User: What is the target, and where does the antibody sit on it?

Reply: It is the NET domain of the Arabidopsis thaliana transcription factor GTE10. The antibody Fv covers a helical surface where charged side chains surround a hydrophobic patch. Every structure and binding effect here is computed by a predictive model, not measured.

User: Here is the target: KLRVEPAKLVMTDGEKKKLGQDLMALEEDFPQKIADLLREQSGSDGQSGEGEIEIDIEALSDEILFMVRKLLDDYLREKKKSM

And the starting Fv: VH: QVQLVQSGAEVKKPGASVKVSCKASGYTFTDYSMHWVRQAPGQGLEWVGWIYPELGVPFYAQKFRGRVTMTRDTSISTAYMELSRLRSDDTAVYYCARESFSGGIYSFDYWGRGTLVTVSS VL: QAVLTQPPSVSGAPGQRVTISCTGSSSNIRASSDFHWYQQLPGTAPKLLIYGNNKRPSGVPDRFSGSKSGTSASLAITGLQAEDEADYYCQSYDFYPPSNVFGGGTQLTVL

The two are predicted to dock like this:
Amino acid sequence: KLRVEPAKLVMTDGEKKKLGQDLMALEEDFPQKIADLLREQSGSDGQSGEGEIEIDIEALSDEILFMVRKLLDDYLREKKKSM
Amino acid sequence: QVQLVQSGAEVKKPGASVKVSCKASGYTFTDYSMHWVRQAPGQGLEWVGWIYPELGVPFYAQKFRGRVTMTRDTSISTAYMELSRLRSDDTAVYYCARESFSGGIYSFDYWGRGTLVTVSS
Amino acid sequence: QAVLTQPPSVSGAPGQRVTISCTGSSSNIRASSDFHWYQQLPGTAPKLLIYGNNKRPSGVPDRFSGSKSGTSASLAITGLQAEDEADYYCQSYDFYPPSNVFGGGTQLTVL
Repeated sequence: KLRVEPAKLVMTDGEKKKLGQDLMALEEDFPQKIADLLREQSGSDGQSGEGEIEIDIEALSDEILFMVRKLLDDYLREKKKSM
Repeated sequence: QVQLVQSGAEVKKPGASVKVSCKASGYTFTDYSMHWVRQAPGQGLEWVGWIYPELGVPFYAQKFRGRVTMTRDTSISTAYMELSRLRSDDTAVYYCARESFSGGIYSFDYWGRGTLVTVSS
Repeated sequence: QAVLTQPPSVSGAPGQRVTISCTGSSSNIRASSDFHWYQQLPGTAPKLLIYGNNKRPSGVPDRFSGSKSGTSASLAITGLQAEDEADYYCQSYDFYPPSNVFGGGTQLTVL
């Protein structure tokens, strides 16, 4: 019988706050895949070639928030290796 | 060396469930998403979903929502996929595949050998 | 309707060049999406062949190359060898709904 850790399905308010802080810290190096995901979920117009992304963390589903958290973790991990 | 070792072949009856395991070695298990991809006999590849092992959060293809559960045990670097209410058209080889992120690019860089699940009455 | 469409089969003689197309639906695939290619030899698991449209992992010969135009991709194989006889799958990311998608696969026959 295999031991299995429970799946995490809800992002807490603390986790959302941390996610928001980490996203704000990326100003110059905002990863394209995160930007694309957020634009798709926020309804950003197709003229957003100007590069601004407006994020309302409270409006996003927990599924999307965890996806963003994972993508951000990947980016930050790779950035540390290249430093 | 990165290695993904999957559990052995399974034969099931319609209506049953199956749980396939994928044990990872040669890398930090929690740093990489694990994906599941299936291939019915003579057919192409079909993505089933993935799990982010650091947090234990799964993401499922719409077709499988409600029938699939993806979990992991980080203490033994193992991912699991369980598919319930099996039908004959669930007969397939089920692969686990690691998703790597390098230079801003995701790809499935290492695959398990596959687990044949046969559903027959 | 298929999100990524590949021809069911292609063929070529040894030493020749073949290409395999992967046509993405613009409703699902963004111009910024990357394409990846996997080779599946008979009886084996898929193996990463090309990632990020045109990059080769270590160990993949330079006679395999990839390219992208808009929401479509192409795999080229030059100097075709008998060992290249396999199924080839393109893969990308669908944005509606968010998911990974594979093309239907292309069976390459070396004549």

Numbering is sequential along each chain, and residues without VH or VL belong to the target. What happens with VH Glu99 to Val and VH Gly104 to Arg, in CDR-H3?

Reply: Predicted affinity decreases. In the baseline, the best design so far, VH Glu99 forms a salt bridge with Lys70, and the VH Gly104 backbone hydrogen-bonds to Glu78. Valine cannot pair with lysine, a plausible cost, but the new pose is uncertain.

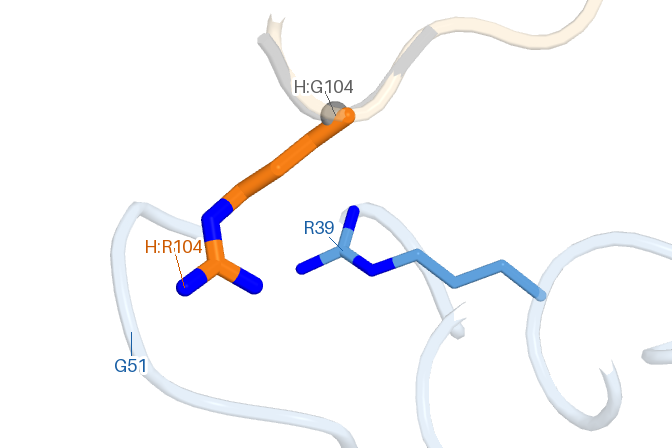
VH Gly104 to Arg near Arg39 and Gly51, old binder overlaid on the new pose, with old side chain gray, new orange and target blue. In every panel, a dashed line is a polar contact in that particular model; the text follows the consensus of the predictions, so the two can differ.

User: And VH Ser33 to Asp in CDR-H1, with VH Phe101 to Tyr in CDR-H3?

Reply: The calculation disfavors this variant. The original serine hydrogen-bonds to Lys70, and the phenylalanine rests against Asp74, Tyr75 and Glu78. Their replacements cannot be placed reliably, leaving the cause open.

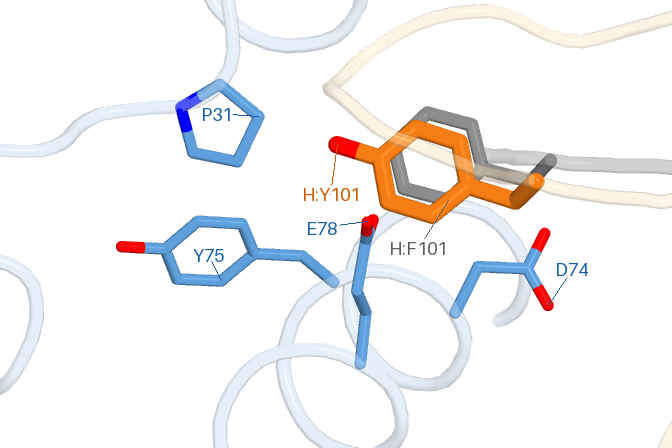
VH Phe101 to Tyr beside Pro31, Asp74, Tyr75 and Glu78.

User: What about VH Asp31 to Leu, in CDR-H1?

Reply: Predicted affinity is about unchanged, so the baseline stays. Leucine still touches Arg77 but loses aspartate's salt bridge and backbone hydrogen bond to it, suggesting these are dispensable.

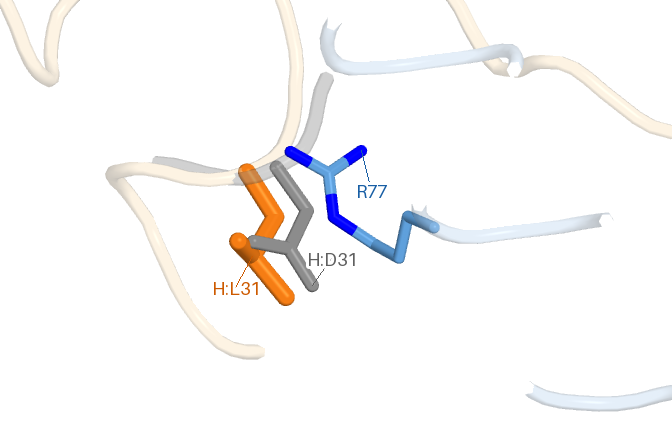
VH Asp31 to Leu beside Arg77.

User: VH Tyr52 to Glu and VH Phe59 to Trp, in CDR-H2?

Reply: This variant is predicted to bind more weakly. VH Tyr52 lies against Lys70 and hydrogen-bonds to Asp73, while VH Phe59 covers Glu63, Phe66 and Met67. Glutamate might repel Asp73 and tryptophan might crowd the patch, though the resulting pose is unreliable.

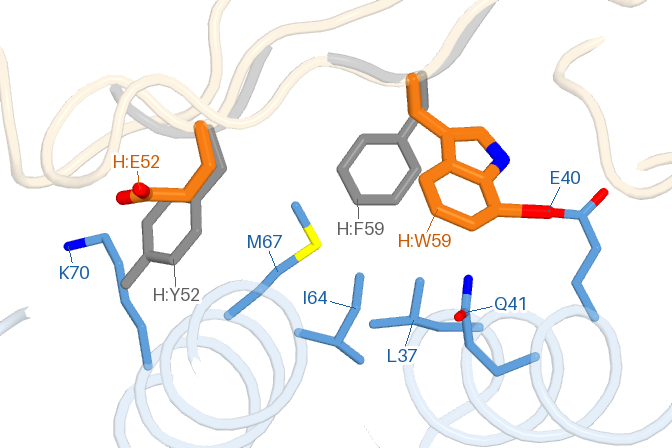
VH Tyr52 to Glu and VH Phe59 to Trp, overlaid on the new pose near Leu37, Met67 and Lys70.

User: In the same loop, VH Val57 to Ser and VH Phe59 to Arg?

Reply: Predicted affinity falls. Both original side chains touch Phe66, so polar replacements may sacrifice hydrophobic contact, but no dependable pose confirms this.

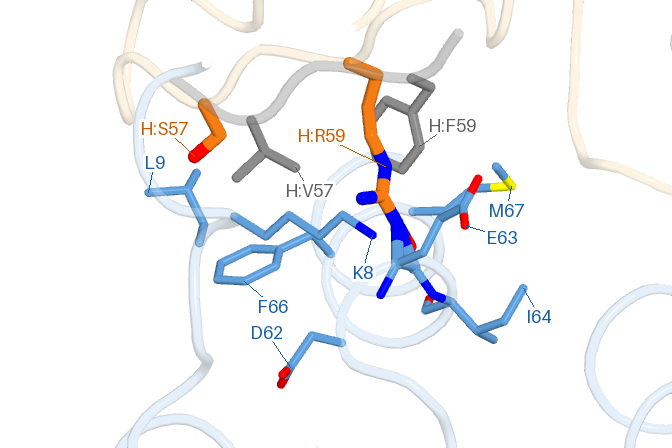
VH Val57 to Ser and VH Phe59 to Arg near Lys8, Glu63, Phe66 and Met67.

User: Between them, VH Pro58 to Val?

Reply: The calculation has no clear preference, and proline stays. It touches Ala7, outside the helical site, whereas valine finds no lasting partner. That contact appears to matter little.

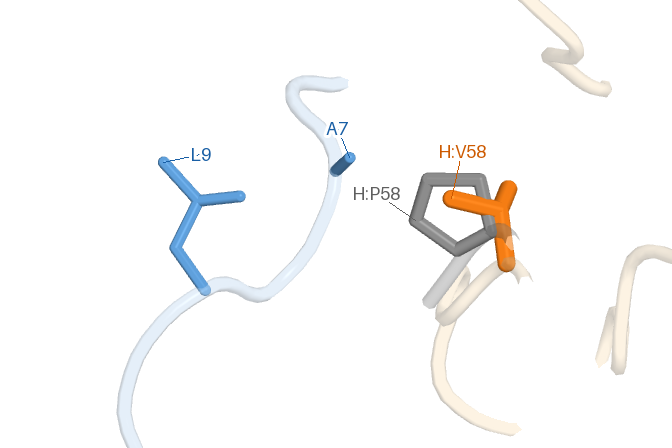
VH Pro58 to Val near Ala7 and Leu9.

User: What if VH Pro58 to Val comes with VH Tyr106 to Glu, in CDR-H3?

Reply: Predicted binding is similar, and neither is kept. Tyrosine contacts Lys33 and Leu71 and hydrogen-bonds to Asp74. The variant's pose is too uncertain to explain why its removal is tolerated.

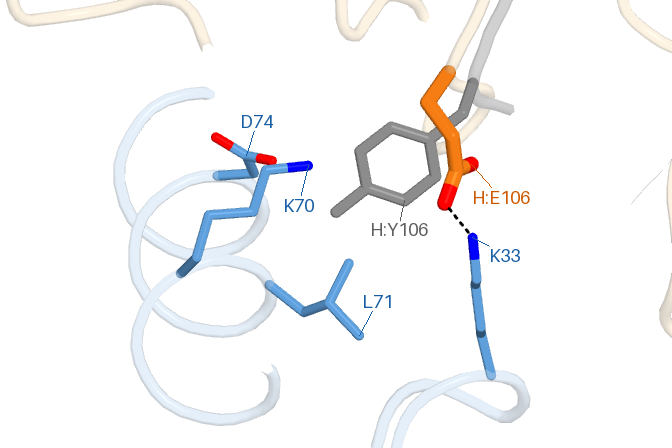
VH Tyr106 to Glu among Lys33, Lys70, Leu71 and Asp74.

User: How about VH Phe101 to Tyr with VL Tyr93 to Phe, in CDR-L3?

Reply: Predicted affinity increases greatly, making this the baseline. VH Tyr101 keeps the contacts with Asp74, Tyr75 and Glu78. VL Tyr93 only grazes Lys33 and Met67, whereas phenylalanine settles against Lys33, perhaps along its hydrocarbon stem. These modest changes hardly explain so large a gain, and neither mutation can take sole credit.

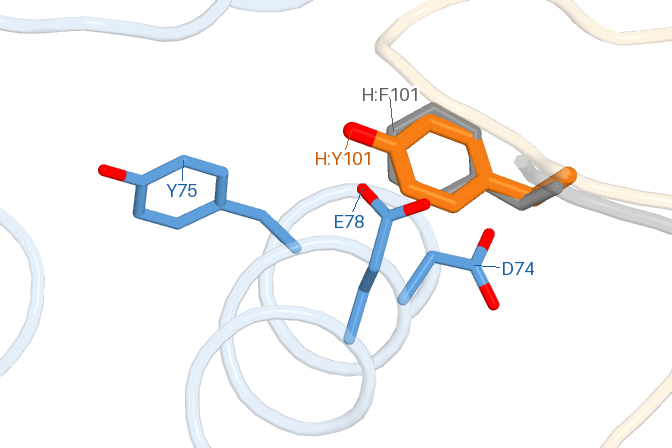
VH Phe101 to Tyr against Asp74, Tyr75 and Glu78.

User: What does VH Tyr52 to Lys do?

Reply: The variant is predicted to bind far more weakly. It removes the ring lying against Lys70 and Asp73, and lysine's placement is doubtful. A possible charge pair with Asp73 seems a poor substitute for that aromatic fit.

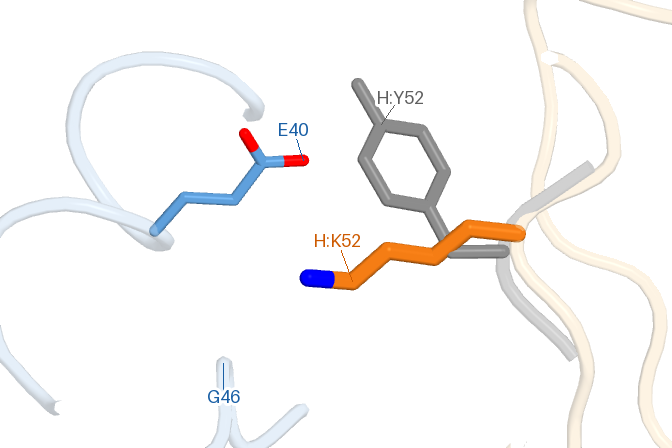
VH Tyr52 to Lys, overlaid on the new pose near Glu40 and Gly46.

User: VH Asp31 to Trp with VL Pro98 to Val, in CDR-L3?

Reply: The calculation strongly disfavors them. Tryptophan touches Arg77 and Lys81 but forfeits the salt bridge, while valine keeps proline's contact with Met67 and loses Leu37. Since leucine at VH 31 loses that bridge harmlessly, tryptophan's bulk or the missing proline is a likelier cause.

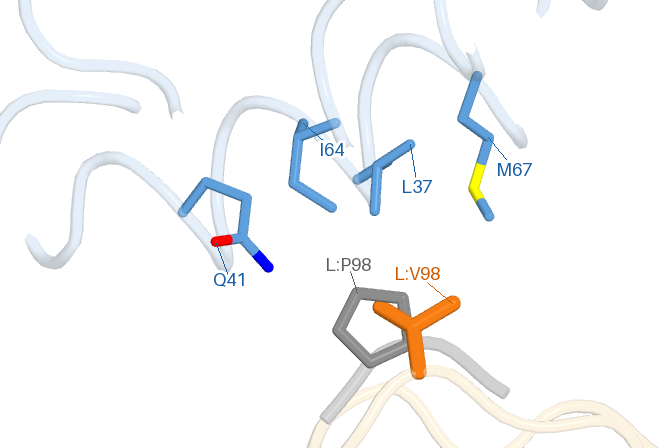
VL Pro98 to Val near Leu37, Gln41, Ile64 and Met67.

User: And VH Pro58 to Arg with VH Gly103 to His, in CDR-H3?

Reply: Predicted affinity decreases slightly. Arginine adds a hydrogen bond to the Ala7 backbone, and histidine preserves glycine's backbone bond to Glu78. However, VH Val57 leaves Lys8 and VH Phe59 leaves Phe66, which may offset the addition.

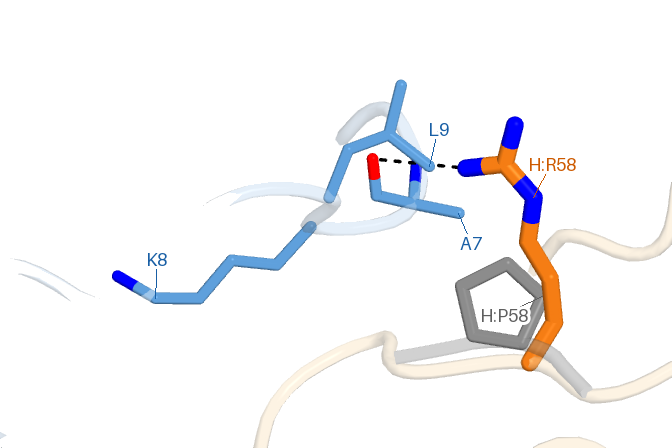
VH Pro58 to Arg beside Ala7, Lys8 and Leu9.

User: What about VH Tyr52 to Lys together with VH Gly104 to Asn?

Reply: Weaker binding is predicted, in a different pose. Lysine pairs with Asp36, replacing tyrosine's contacts at Lys70 and Asp73. Where glycine only brushes Glu78, asparagine bonds to the backbones of Glu27, Phe30 and Gly51. These new bonds apparently fail to replace the original fit.

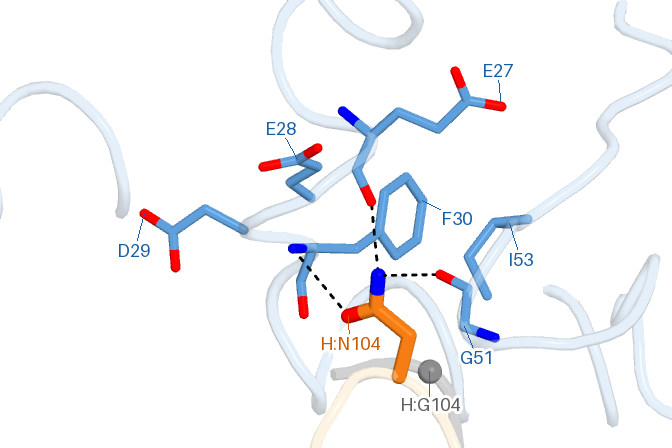
VH Gly104 to Asn, overlaid on the new pose near Glu27, Phe30, Gly51 and Ile53.

User: VL Tyr96 to Thr, in CDR-L3?

Reply: This variant is predicted to bind more tightly and becomes the baseline. Tyrosine's hydrogen bond to Asp45 gives way to threonine resting against Glu40, and VL Ser32 gains contact with Gln32. The smaller side chain may let VL sit better against this helix.

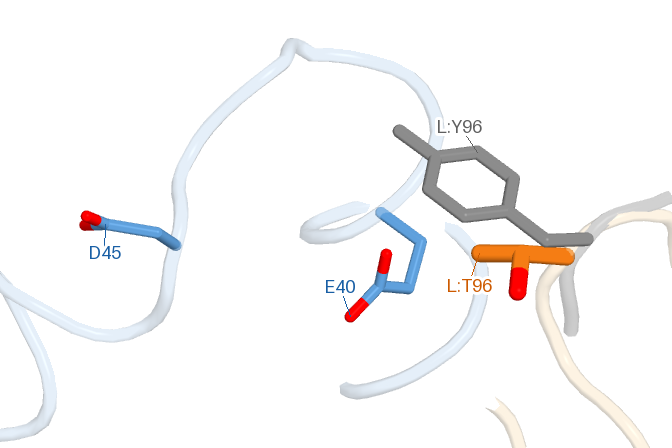
VL Tyr96 to Thr near Glu40 and Asp45.

User: How does VH Tyr106 to Asp fare?

Reply: Predicted affinity holds roughly level, so tyrosine stays. Aspartate gives up Leu71 and Asp74 for a salt bridge with Lys33, seemingly an even trade.

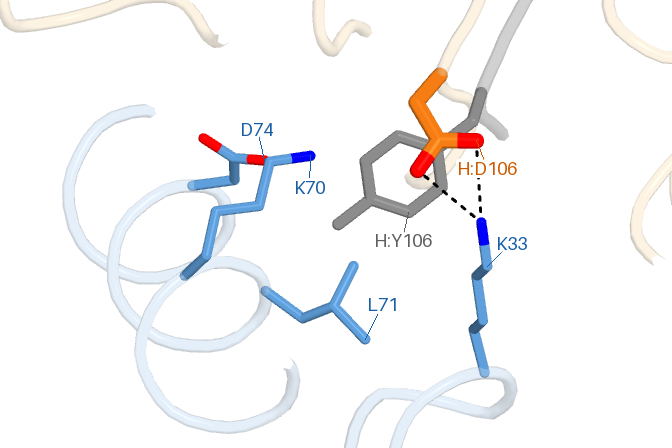
VH Tyr106 to Asp among Lys33, Lys70, Leu71 and Asp74.

User: VH Tyr101 to Phe, with VL Ser32 to Gly in CDR-L1?

Reply: The pair is disfavored by the calculation. Phenylalanine keeps tyrosine's partners, but glycine loses serine's contact with Gln32 and hydrogen bond to Asp36. Either missing hydroxyl could contribute.

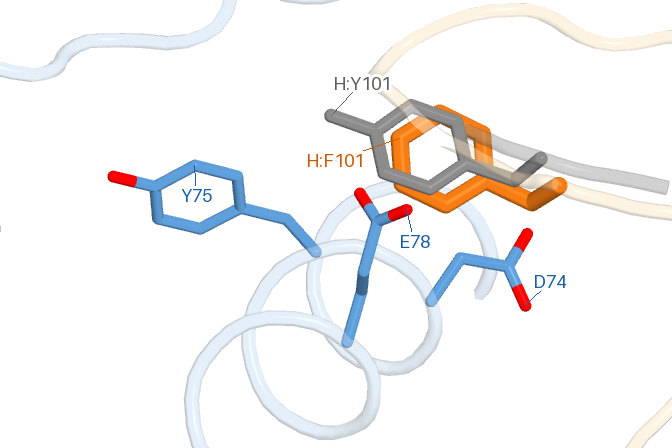
VH Tyr101 to Phe against Asp74, Tyr75 and Glu78.

User: What about VH Glu54 to Lys in CDR-H2 and VH Ser100 to Arg in CDR-H3?

Reply: Predicted affinity increases slightly, and both join the baseline. Glutamate has no stable partner, whereas lysine forms a salt bridge with Asp73. Neither residue at VH 100 steadily touches the target. The charge reversal is thus a plausible explanation, though no variant isolates it.

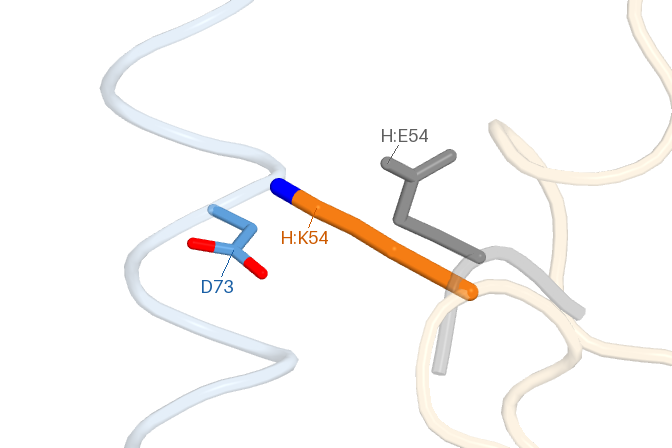
VH Glu54 to Lys beside Asp73.

User: And VL Arg30 to His in CDR-L1, with VL Phe93 to Glu?

Reply: Predicted binding barely changes, and the baseline stands. Histidine loses arginine's salt bridges to Asp36 and Glu40, while glutamate turns the ring's contact with Lys33 into a salt bridge. The effects may cancel.

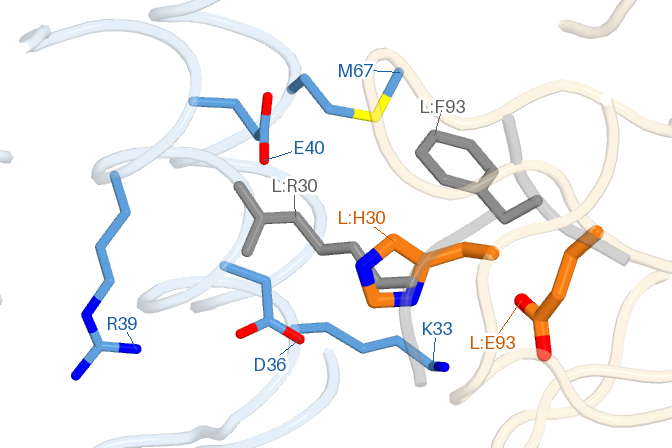
VL Arg30 to His and VL Phe93 to Glu near Lys33, Asp36 and Glu40.

User: Which design is best overall?

Reply: It combines VH Glu54 to Lys, VH Ser100 to Arg, VH Phe101 to Tyr, VL Tyr93 to Phe and VL Tyr96 to Thr. It is predicted to bind far more tightly than the start, with moderate confidence in the interface.

Its sequence is: VH: QVQLVQSGAEVKKPGASVKVSCKASGYTFTDYSMHWVRQAPGQGLEWVGWIYPKLGVPFYAQKFRGRVTMTRDTSISTAYMELSRLRSDDTAVYYCARERYSGGIYSFDYWGRGTLVTVSS VL: QAVLTQPPSVSGAPGQRVTISCTGSSSNIRASSDFHWYQQLPGTAPKLLIYGNNKRPSGVPDRFSGSKSGTSASLAITGLQAEDEADYYCQSFDFTPPSNVFGGGTQLTVL

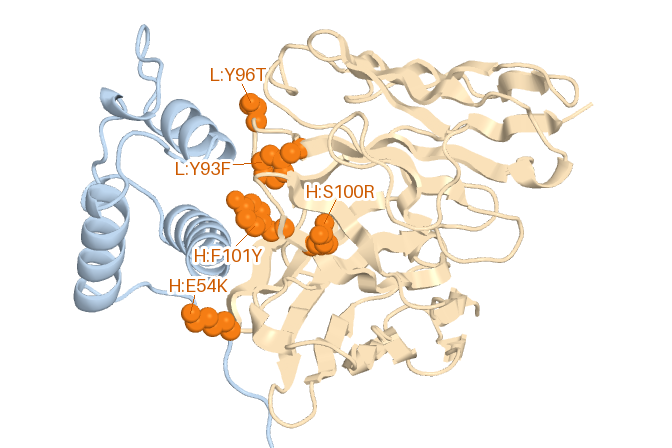
The final complex, target pale blue and binder pale orange, with mutated side chains as orange spheres.

User: What does this target want from a binder?

Reply: The predictions favor hydrophobic cover for Leu37, Phe66 and Met67, supplied by VH Trp50, VH Leu55, VH Val57, VH Phe59, VL Phe95 and VL Pro98. They favor tyrosine at VH 52 against Lys70 and Asp73, small polar threonine at VL 96 beside Glu40, and the aromatic combination of VH Tyr101 and VL Phe93.

Around these, the preferred design matches VH Glu99 to Lys70, VH Lys54 to Asp73 and the VL Ser32 hydroxyl to Asp36. VH 31, 58 and 106 tolerate some substitutions. The predictions argue against charged replacements for VH Tyr52 and, from paired mutations only, against replacing VH Phe59, VH Gly104 or VL Pro98. A new salt bridge does not ensure tighter predicted binding when it costs existing contacts.